# Shaping a nanobody against a DUF559 protein

The target is a DUF559 domain-containing protein from an unclassified Ignavibacteriota bacterium, or possibly one domain of it. The modelled site is mostly helical and includes the chain's C-terminal end.

Target sequence: MKFIPYNTELKLRARELRKRLTKAERKIWADFLSSLNIPIKRQKVLDNYIVDFYCSKAKLVIEVDGDSHSTKDGIEYDEHRTAVLESFGLEVIRFTNDEVLFEFNKVQDTIIEKIASKAGIGIEELI

Starting nanobody: DVQLQASGGGSVQAGGSLRLSCVASQNILRFHKLGWYRQVPGSQRERVALIFNNYIYAAGSVEGRFTISRDNAKNSIYLQMNNLKPEDSAVYYCRAARNTDYWGQGTQVTVSS

Backbone model:
């Protein structure tokens, strides 16, 4: 997988969203994702979606979701979005804000294990 | 600002043991990476052992001989070094990292044949 089409108009929205990151999104980026020895993009435009974090080498989307995803409409939107992203060969993993804020070590472990497995590199190379 | 104070180095005969300690001025639970590195003159500093959350890593050259550990209540990181060899002689540095690296001042380990 070398190219995923994207909506160019979403680039302006992605720029605005990067200015308004949630507390959990800021924590996981500043304390963890930005320091990994593998490129990770924030608020990446993929197809018609803006994803929180994207690792192209691992074909991995990482999402930090709020409480809105517990509604019926939110669940259906997330399922469709996941299906579209998976059709491009991506895997999507999601964490709640509470998991990031209060179970951070577990979130970190899940992410590094997933990246290492999908990118075919040792965990010690990532950290 | 974080300060790391390393100690426990010294001279020992080959086959001997030493335990290095590193005390942090702040709660070590704030850091994602806690480790020990070593450097001989003329070489780059190399990672010896690392704690990252639930993962413990030791360099192949010291695997089975060195054990890294921590005591969160004492804000301390340790390196237990067993079966020491002359090639283990170096200055040993502790490291605590989150998005910024903090280093101890170093402690000399000298292993004689």
């Amino acid at each position: 997988m070398k190219f995923i089409p994207y909506n160019t108009e979403l680039k302006l929205r992605a720029r605005e969203l990067r200015k308004r990151l949630t507390k959990a999104e800021r924590k996981i980026w500043a304390d963890f994702l930005s320091s990994l020895n593998i490129p990770i993009k924030r608020q990446k435009v993929l197809d018609n979606y803006i994803v929180d974090f994207y690792c192209s080498k691992a074909k991995l989307v990482i999402e930090v979701d709020g409480d809105s995803h517990s509604t019926k409409d939110g669940i259906e939107y997330d399922e469709h979005r996941t299906a579209v992203l998976e059709s491009f060969g991506l895997e999507v993993i999601r964490f709640t804000n509470d998991e990031v804020l209060f179970e951070f070590n577990k979130v970190q472990d899940t992410i590094i294990e997933k990246i290492a497995s999908k990118a075919g590199i040792g965990i010690e190379e990532l950290i | 600002d974080v300060q790391l104070q390393a100690s426990g180095g010294g001279s020992v005969q080959a086959g001997g043991s030493l335990r290095l300690s590193c005390v942090a001025s702040q709660n070590i639970l704030r850091f994602h990476k806690l480790g020990w590195y070593r450097q001989v003159p003329g070489s780059q500093r190399e990672r010896v052992a690392l704690i990252f959350n639930n993962y413990i890593y030791a360099a192949g050259s010291v695997e089975g001989r060195f054990t890294i550990s921590r005591d969160n209540a004492k804000n301390s990181i340790y390196l237990q070094m067993n079966n020491l060899k002359p090639e283990d002689s170096a200055v040993y540095y502790c490291r605590a990292a989150r998005n910024t690296d903090y280093w101890g001042q170093g402690t000399q380990v000298t292993v004689s044949s």

Residues are numbered sequentially, without an antibody scheme. Every structure and effect here comes from computer prediction, not measurement. Each variant is compared with the template, the best design so far.

## 1. F52L

The starting nanobody has no reliable pose, so its CDR2 residue Phe52 has no assignable partners. Which way does affinity move with F52L?

Prediction: Downward. The leucine variant also lacks a reliable pose, so contacts cannot explain the drop.

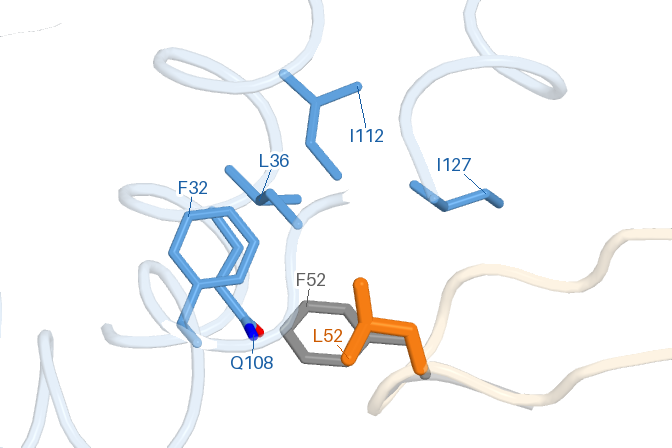
F52L near target Phe32, Leu36, Gln108, Ile112 and Ile127, with the old side chain gray, the new one orange and target residues blue. Dashes in these pictures mark polar contacts in a single prediction; the text goes by what most predictions agree on, which may be fewer bonds.

## 2. N54Q

The binder's Asn54, also in CDR2, likewise has no assignable partners. Is N54Q harmful or helpful to the complex?

Prediction: Helpful. A credible pose appears, with Gln54 hydrogen-bonding to target Asp109. The extra methylene probably brings the amide within reach. This variant becomes the template.

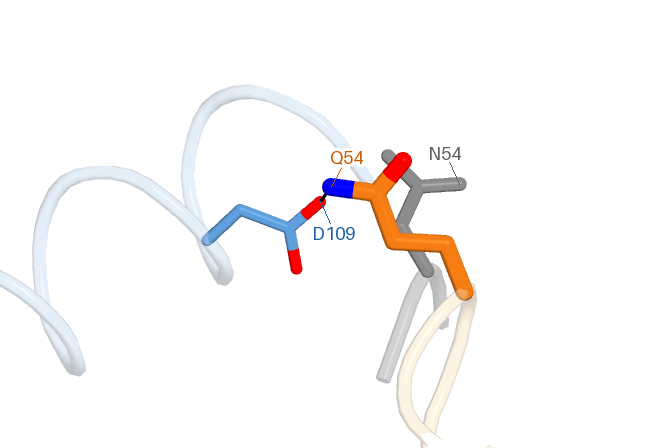
N54Q beside target Asp109.

## 3. Y57L

Tyr57 in CDR2 rests against target Ile123, Glu124 and Ile127. Would you expect Y57L to keep, gain or lose binding?

Prediction: Likely to lose binding. Leucine retains Glu124 and Ile127 but misses Ile123, and binder residues 33, 52 and 53 each lose a contact. The broad ring may help seat the whole loop.

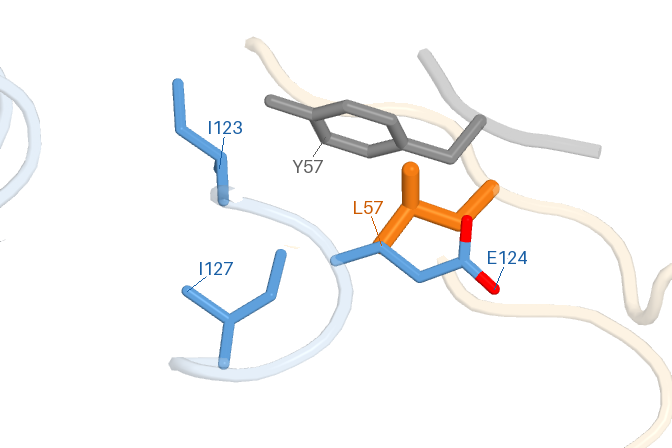
Y57L with target Ile123, Glu124 and Ile127.

## 4. Y55R

Tyr55 in CDR2 lies against target Asp109, Ile112, Glu113 and Ile123, and hydrogen-bonds to Glu113. Is Y55R a gain, a loss or neutral for binding?

Prediction: A large loss. No dependable pose remains. Although arginine could pair with the nearby acids, that apparently cannot replace the ring's packing.

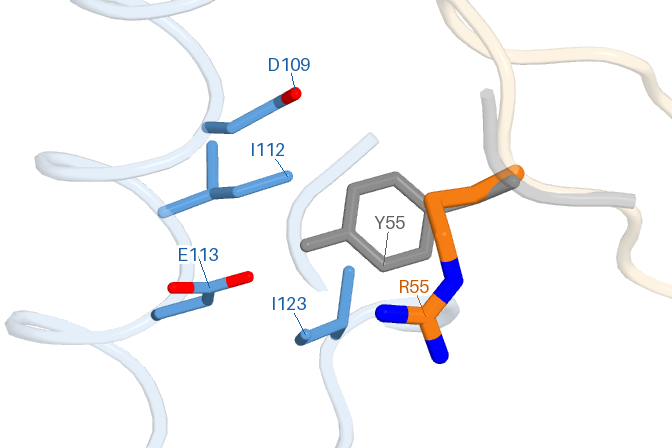
Y55R with target Asp109, Ile112, Glu113 and Ile123.

## 5. K33E

Lys33 in CDR1 touches target Ile127. In which direction does K33E shift affinity?

Prediction: Sharply downward. The model cannot place this variant with confidence. Reversing the charge plausibly brings repulsion from an acidic site.

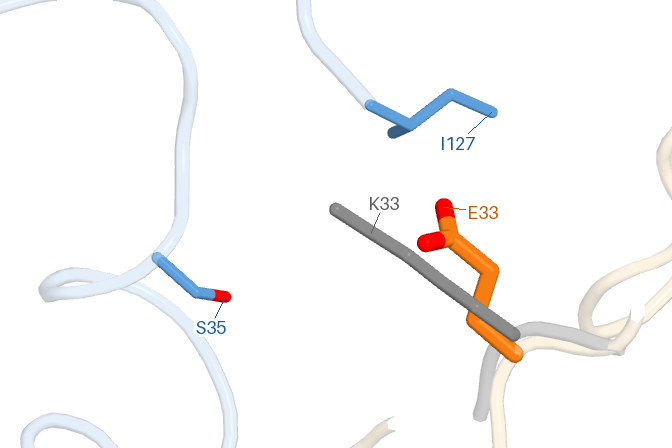
K33E near target Ser35 and Ile127.

## 6. F52T

In the template, the binder's Phe52 nestles among target Phe32, Gln108, Ile112 and Ile127. Does F52T harm or help?

Prediction: Very harmful. The pose becomes uncertain. Threonine is probably too small and polar for this largely hydrophobic patch.

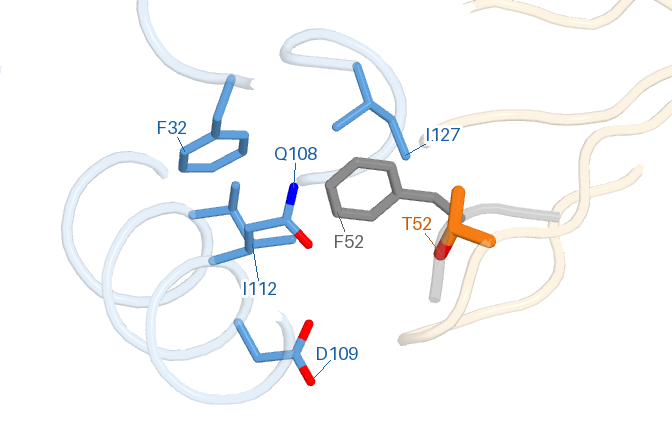
F52T with target Phe32, Gln108, Ile112 and Ile127.

## 7. F52G

The next swap removes the binder's Phe52 side chain from those same neighbours. Should F52G keep, gain or lose binding?

Prediction: Likely to lose a great deal. Again no convincing pose emerges. Glycine presumably leaves the patch uncovered and may loosen the loop.

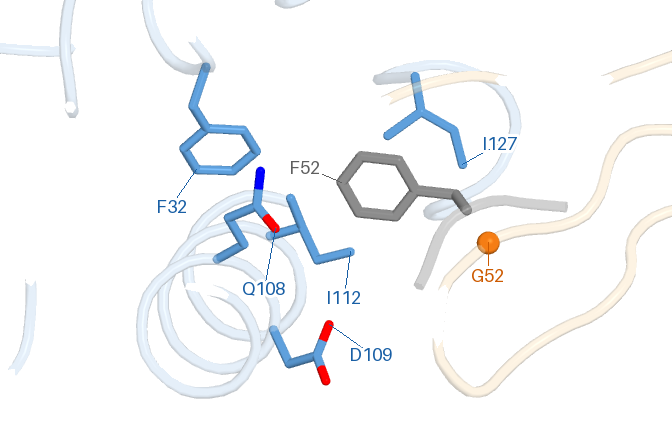
F52G with target Phe32, Gln108, Ile112 and Ile127.

## 8. H32N

The binder's His32, in CDR1, leans on target Asp31 and hydrogen-bonds to its backbone. How would you label H32N: gain, loss or neutral?

Prediction: A large gain. Asn32 keeps the backbone bond and adds one to target Ser35. The pose shifts: binder Lys33 and Phe52 both meet Ser35, with Lys33 bonding to its backbone. Lys33 leaves target Ile127, and Phe52 leaves Gln108 and Ile112. The compact amide seems to let CDR1 settle against this helix. This variant is the new template.

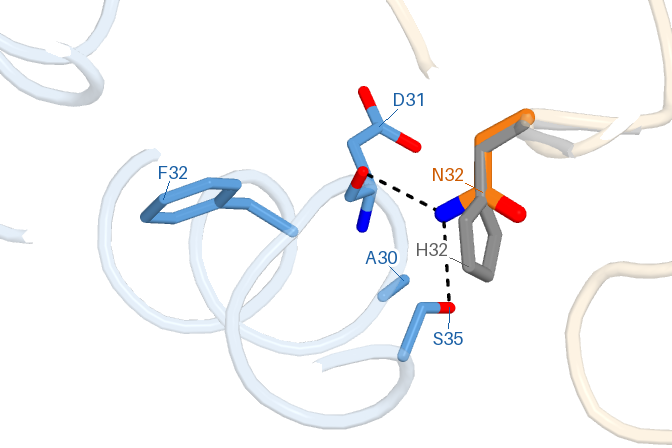
H32N with target Ala30, Asp31, Phe32 and Ser35.

## 9. N32F

The binder's Asn32 now bonds to target Ser35 and the Asp31 backbone. Where does affinity go with N32F?

Prediction: Far downward. The new ring finds no lasting partner, and the pose shifts. Binder Phe31 reaches target Phe104 and Asn105, and Lys33 returns to Ile127, but Lys33 and Phe52 both leave Ser35. A bulky side chain unable to hydrogen-bond probably cannot anchor CDR1 here.

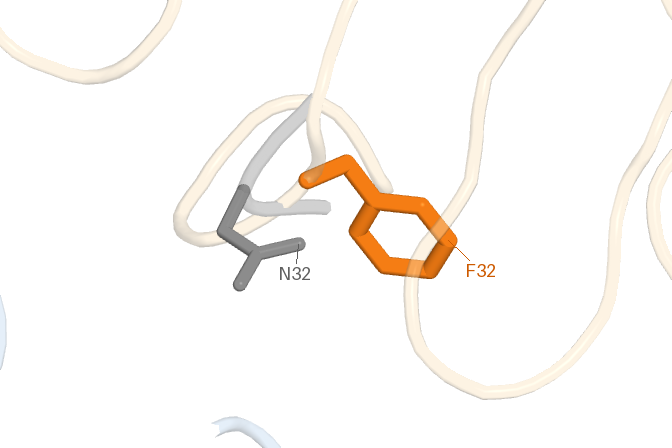
A close-up of N32F.

## 10. Q54H

The binder's Gln54 sits against target Asn105 and Gln108, hydrogen-bonding to Gln108, Asp109 and the Asn105 backbone. Is Q54H harmful or helpful?

Prediction: Helpful. His54 keeps the packing and bonds to Asn105 and Asp109. Its stiffer ring may hold the polar groups in place better, though the contacts alone do not settle this. The template now carries His54.

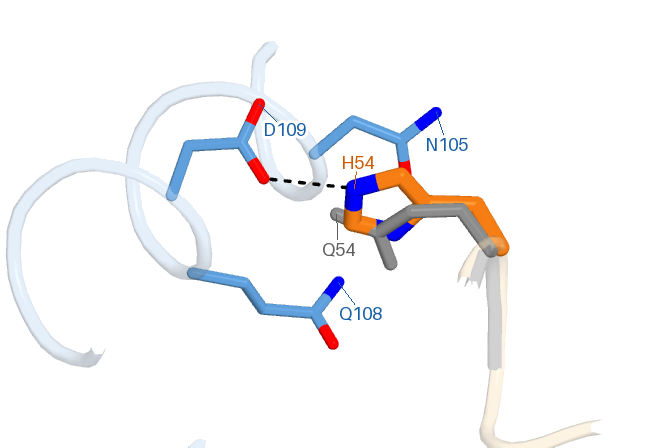
Q54H with target Asn105, Gln108 and Asp109.

## 11. H54L

The binder's His54 bridges target Asn105 and Asp109 with hydrogen bonds. Do you expect H54L to keep, gain or lose binding?

Prediction: Likely to lose heavily. No trustworthy pose is found. Leucine offers bulk but presumably leaves these polar groups without a partner.

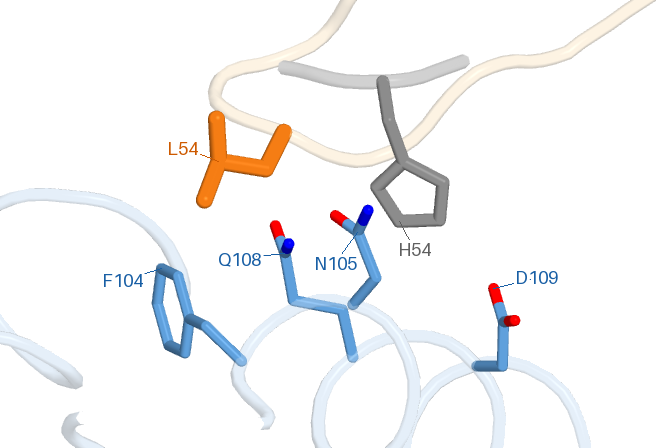
H54L near target Asn105, Gln108 and Asp109.

## 12. Y55F

The binder's Tyr55 now covers target Ile112 and hydrogen-bonds to Asp109 and the backbone of Gln108 and Asp109. Does Y55F count as gain, loss or neutral?

Prediction: Neutral. Phenylalanine forfeits the bonds but lies against all three residues, while the binder's framework Arg47 picks up target Ile127. The ring seems to matter more than the hydroxyl. The template keeps tyrosine.

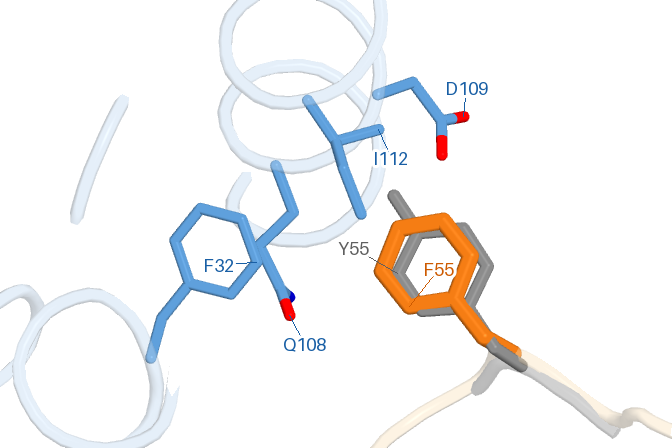
Y55F with target Gln108, Asp109 and Ile112.

## 13. L50F

Leu50 in CDR2 presses against target Ile127. Which way does L50F move affinity?

Prediction: Downward. Phe50 makes no consistent contact, although binder Tyr55 now touches Ile127. The larger ring may fit poorly where leucine sat.

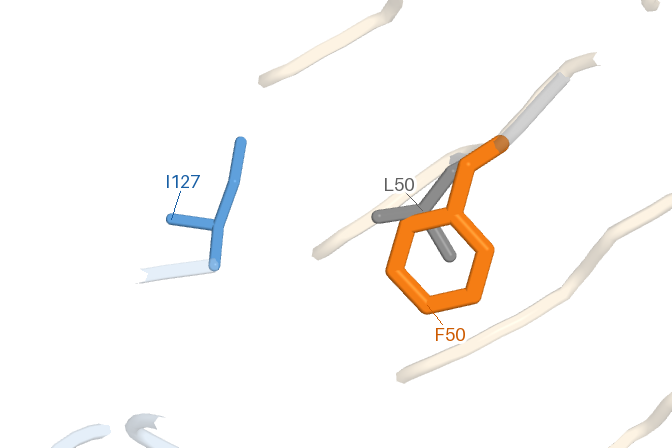
L50F beside target Ile127.

## 14. H54N

The binder's His54 touches target Asn105 and Gln108 and bonds to Asn105 and Asp109. Does H54N hurt or help?

Prediction: It hurts badly. Asn54 touches Asn105 and bonds to Gln108 but misses Asp109. Binder Asn53 and Tyr55 each lose a Gln108 contact, while Lys33 gains a bond to target Asn37. Asparagine is probably too short to reach the acid as glutamine and histidine do.

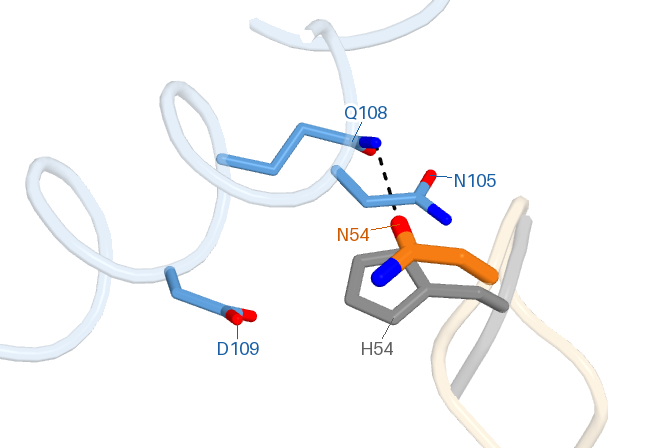
H54N with target Asn105, Gln108 and Asp109.

## 15. Y55E

The binder's Tyr55 spans target Gln108, Asp109 and Ile112. Is Y55E expected to keep, gain or lose binding?

Prediction: Likely to lose much of it. The pose is no longer well defined. Glutamate, like arginine, lacks the aromatic ring, and it may also repel Asp109.

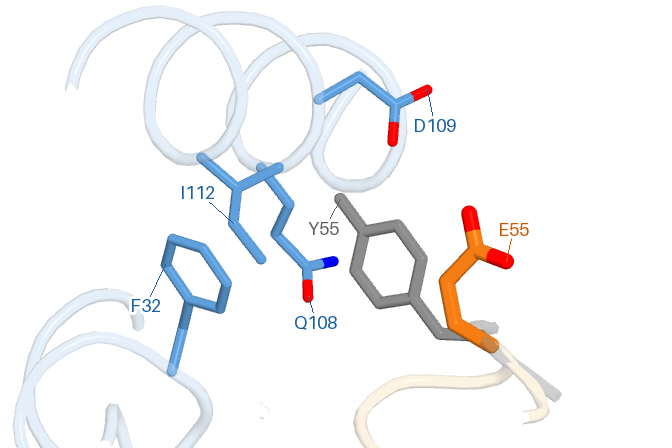
Y55E with target Gln108, Asp109 and Ile112.

## 16. L29Q

Leu29 in CDR1 has no persistent contact with the target. Would you call L29Q a gain, a loss or neutral?

Prediction: Neutral. Glutamine finds no partner either, suggesting that this position lies outside the interface. The template keeps leucine.

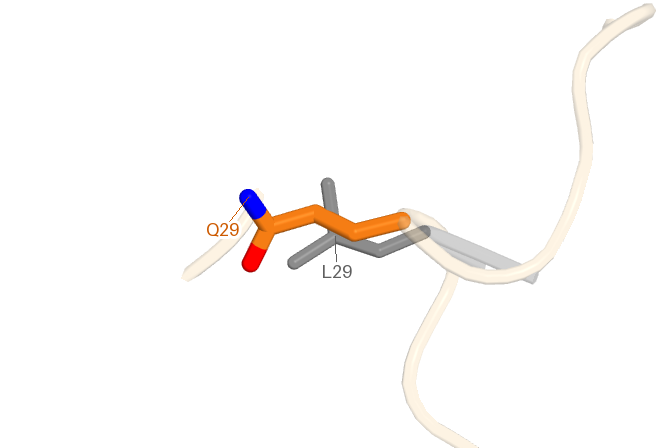
A close-up of L29Q.

## 17. K33Y

The binder's Lys33 lies along target Ser35 and hydrogen-bonds to its backbone. What direction does affinity take with K33Y?

Prediction: Downward. Tyrosine gives up Ser35 and only grazes target Ile127. Like glutamate, it lacks the flexible, positively charged arm that seems to suit this spot.

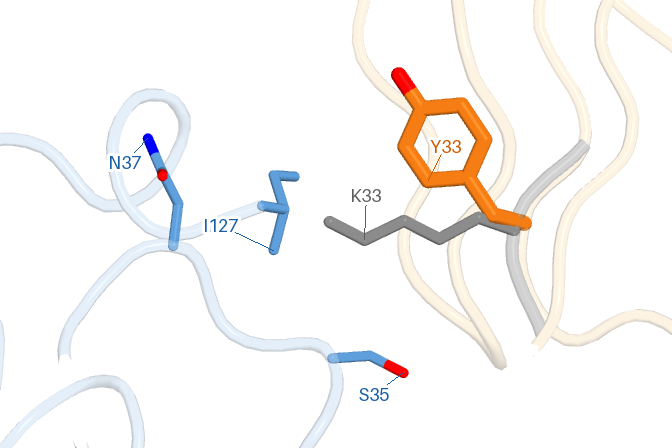
K33Y with target Ser35, Asn37 and Ile127.

## 18. F52E

The binder's Phe52 now sits among target Phe32, Ser35, Leu36 and Ile127. Is F52E harmful or helpful?

Prediction: Very harmful. The model no longer settles on a pose. Burying a charge among mostly hydrophobic residues is probably costly.

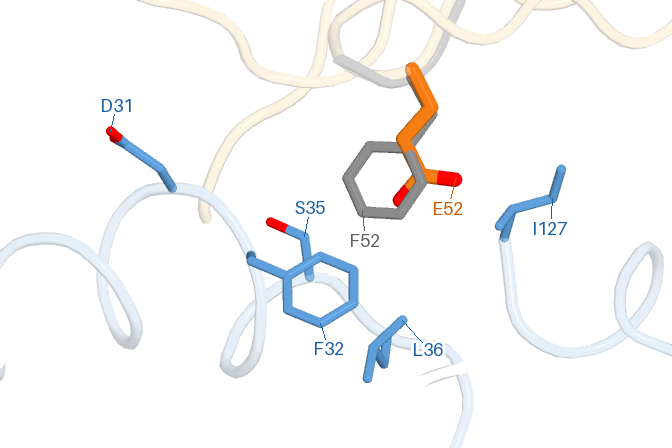
F52E with target Phe32, Ser35, Leu36 and Ile127.

## What this target wants

The best design is variant 10, carrying H32N+N54H relative to the start. It is predicted to bind far better, with a confidently modelled interface.

Final nanobody: DVQLQASGGGSVQAGGSLRLSCVASQNILRFNKLGWYRQVPGSQRERVALIFNHYIYAAGSVEGRFTISRDNAKNSIYLQMNNLKPEDSAVYYCRAARNTDYWGQGTQVTVSS

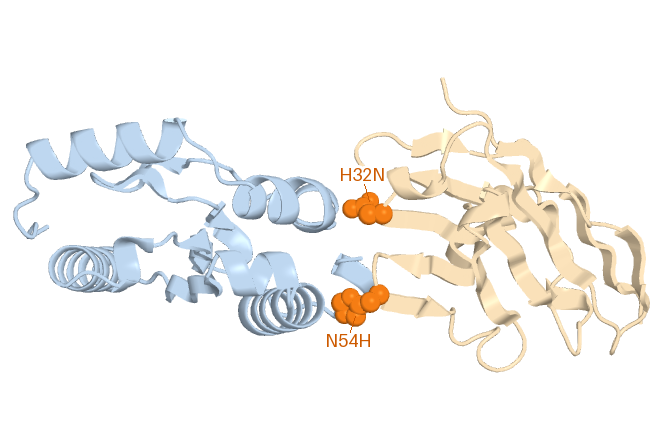
The final complex, with the target pale blue, the binder pale orange and side chains that differ from the start as orange spheres.

The predictions favor a hydrophobic core in CDR2. Binder Phe52 covers target Phe32, Leu36 and Ile127, an aromatic ring at binder position 55 covers Ile112, Leu50 meets Ile127, and Tyr57 rests on Glu124.

Around this core they favor well-fitted polar side chains: a compact asparagine at binder position 32 for target Asp31 and Ser35, lysine at 33 for the Ser35 backbone, and histidine at 54, or less strongly glutamine, to reach Asp109. Binder Arg47, Asn53, Arg98 and Asn99 add polar contacts, including a salt bridge from Arg98 to target Asp31, but their importance is untested.

The predictions argue against acids at binder positions 33, 52 and 55, removing the rings at 52, 55 or 57, introducing bulky rings at 32, 33 or 50, and placing a short or nonpolar side chain at 54.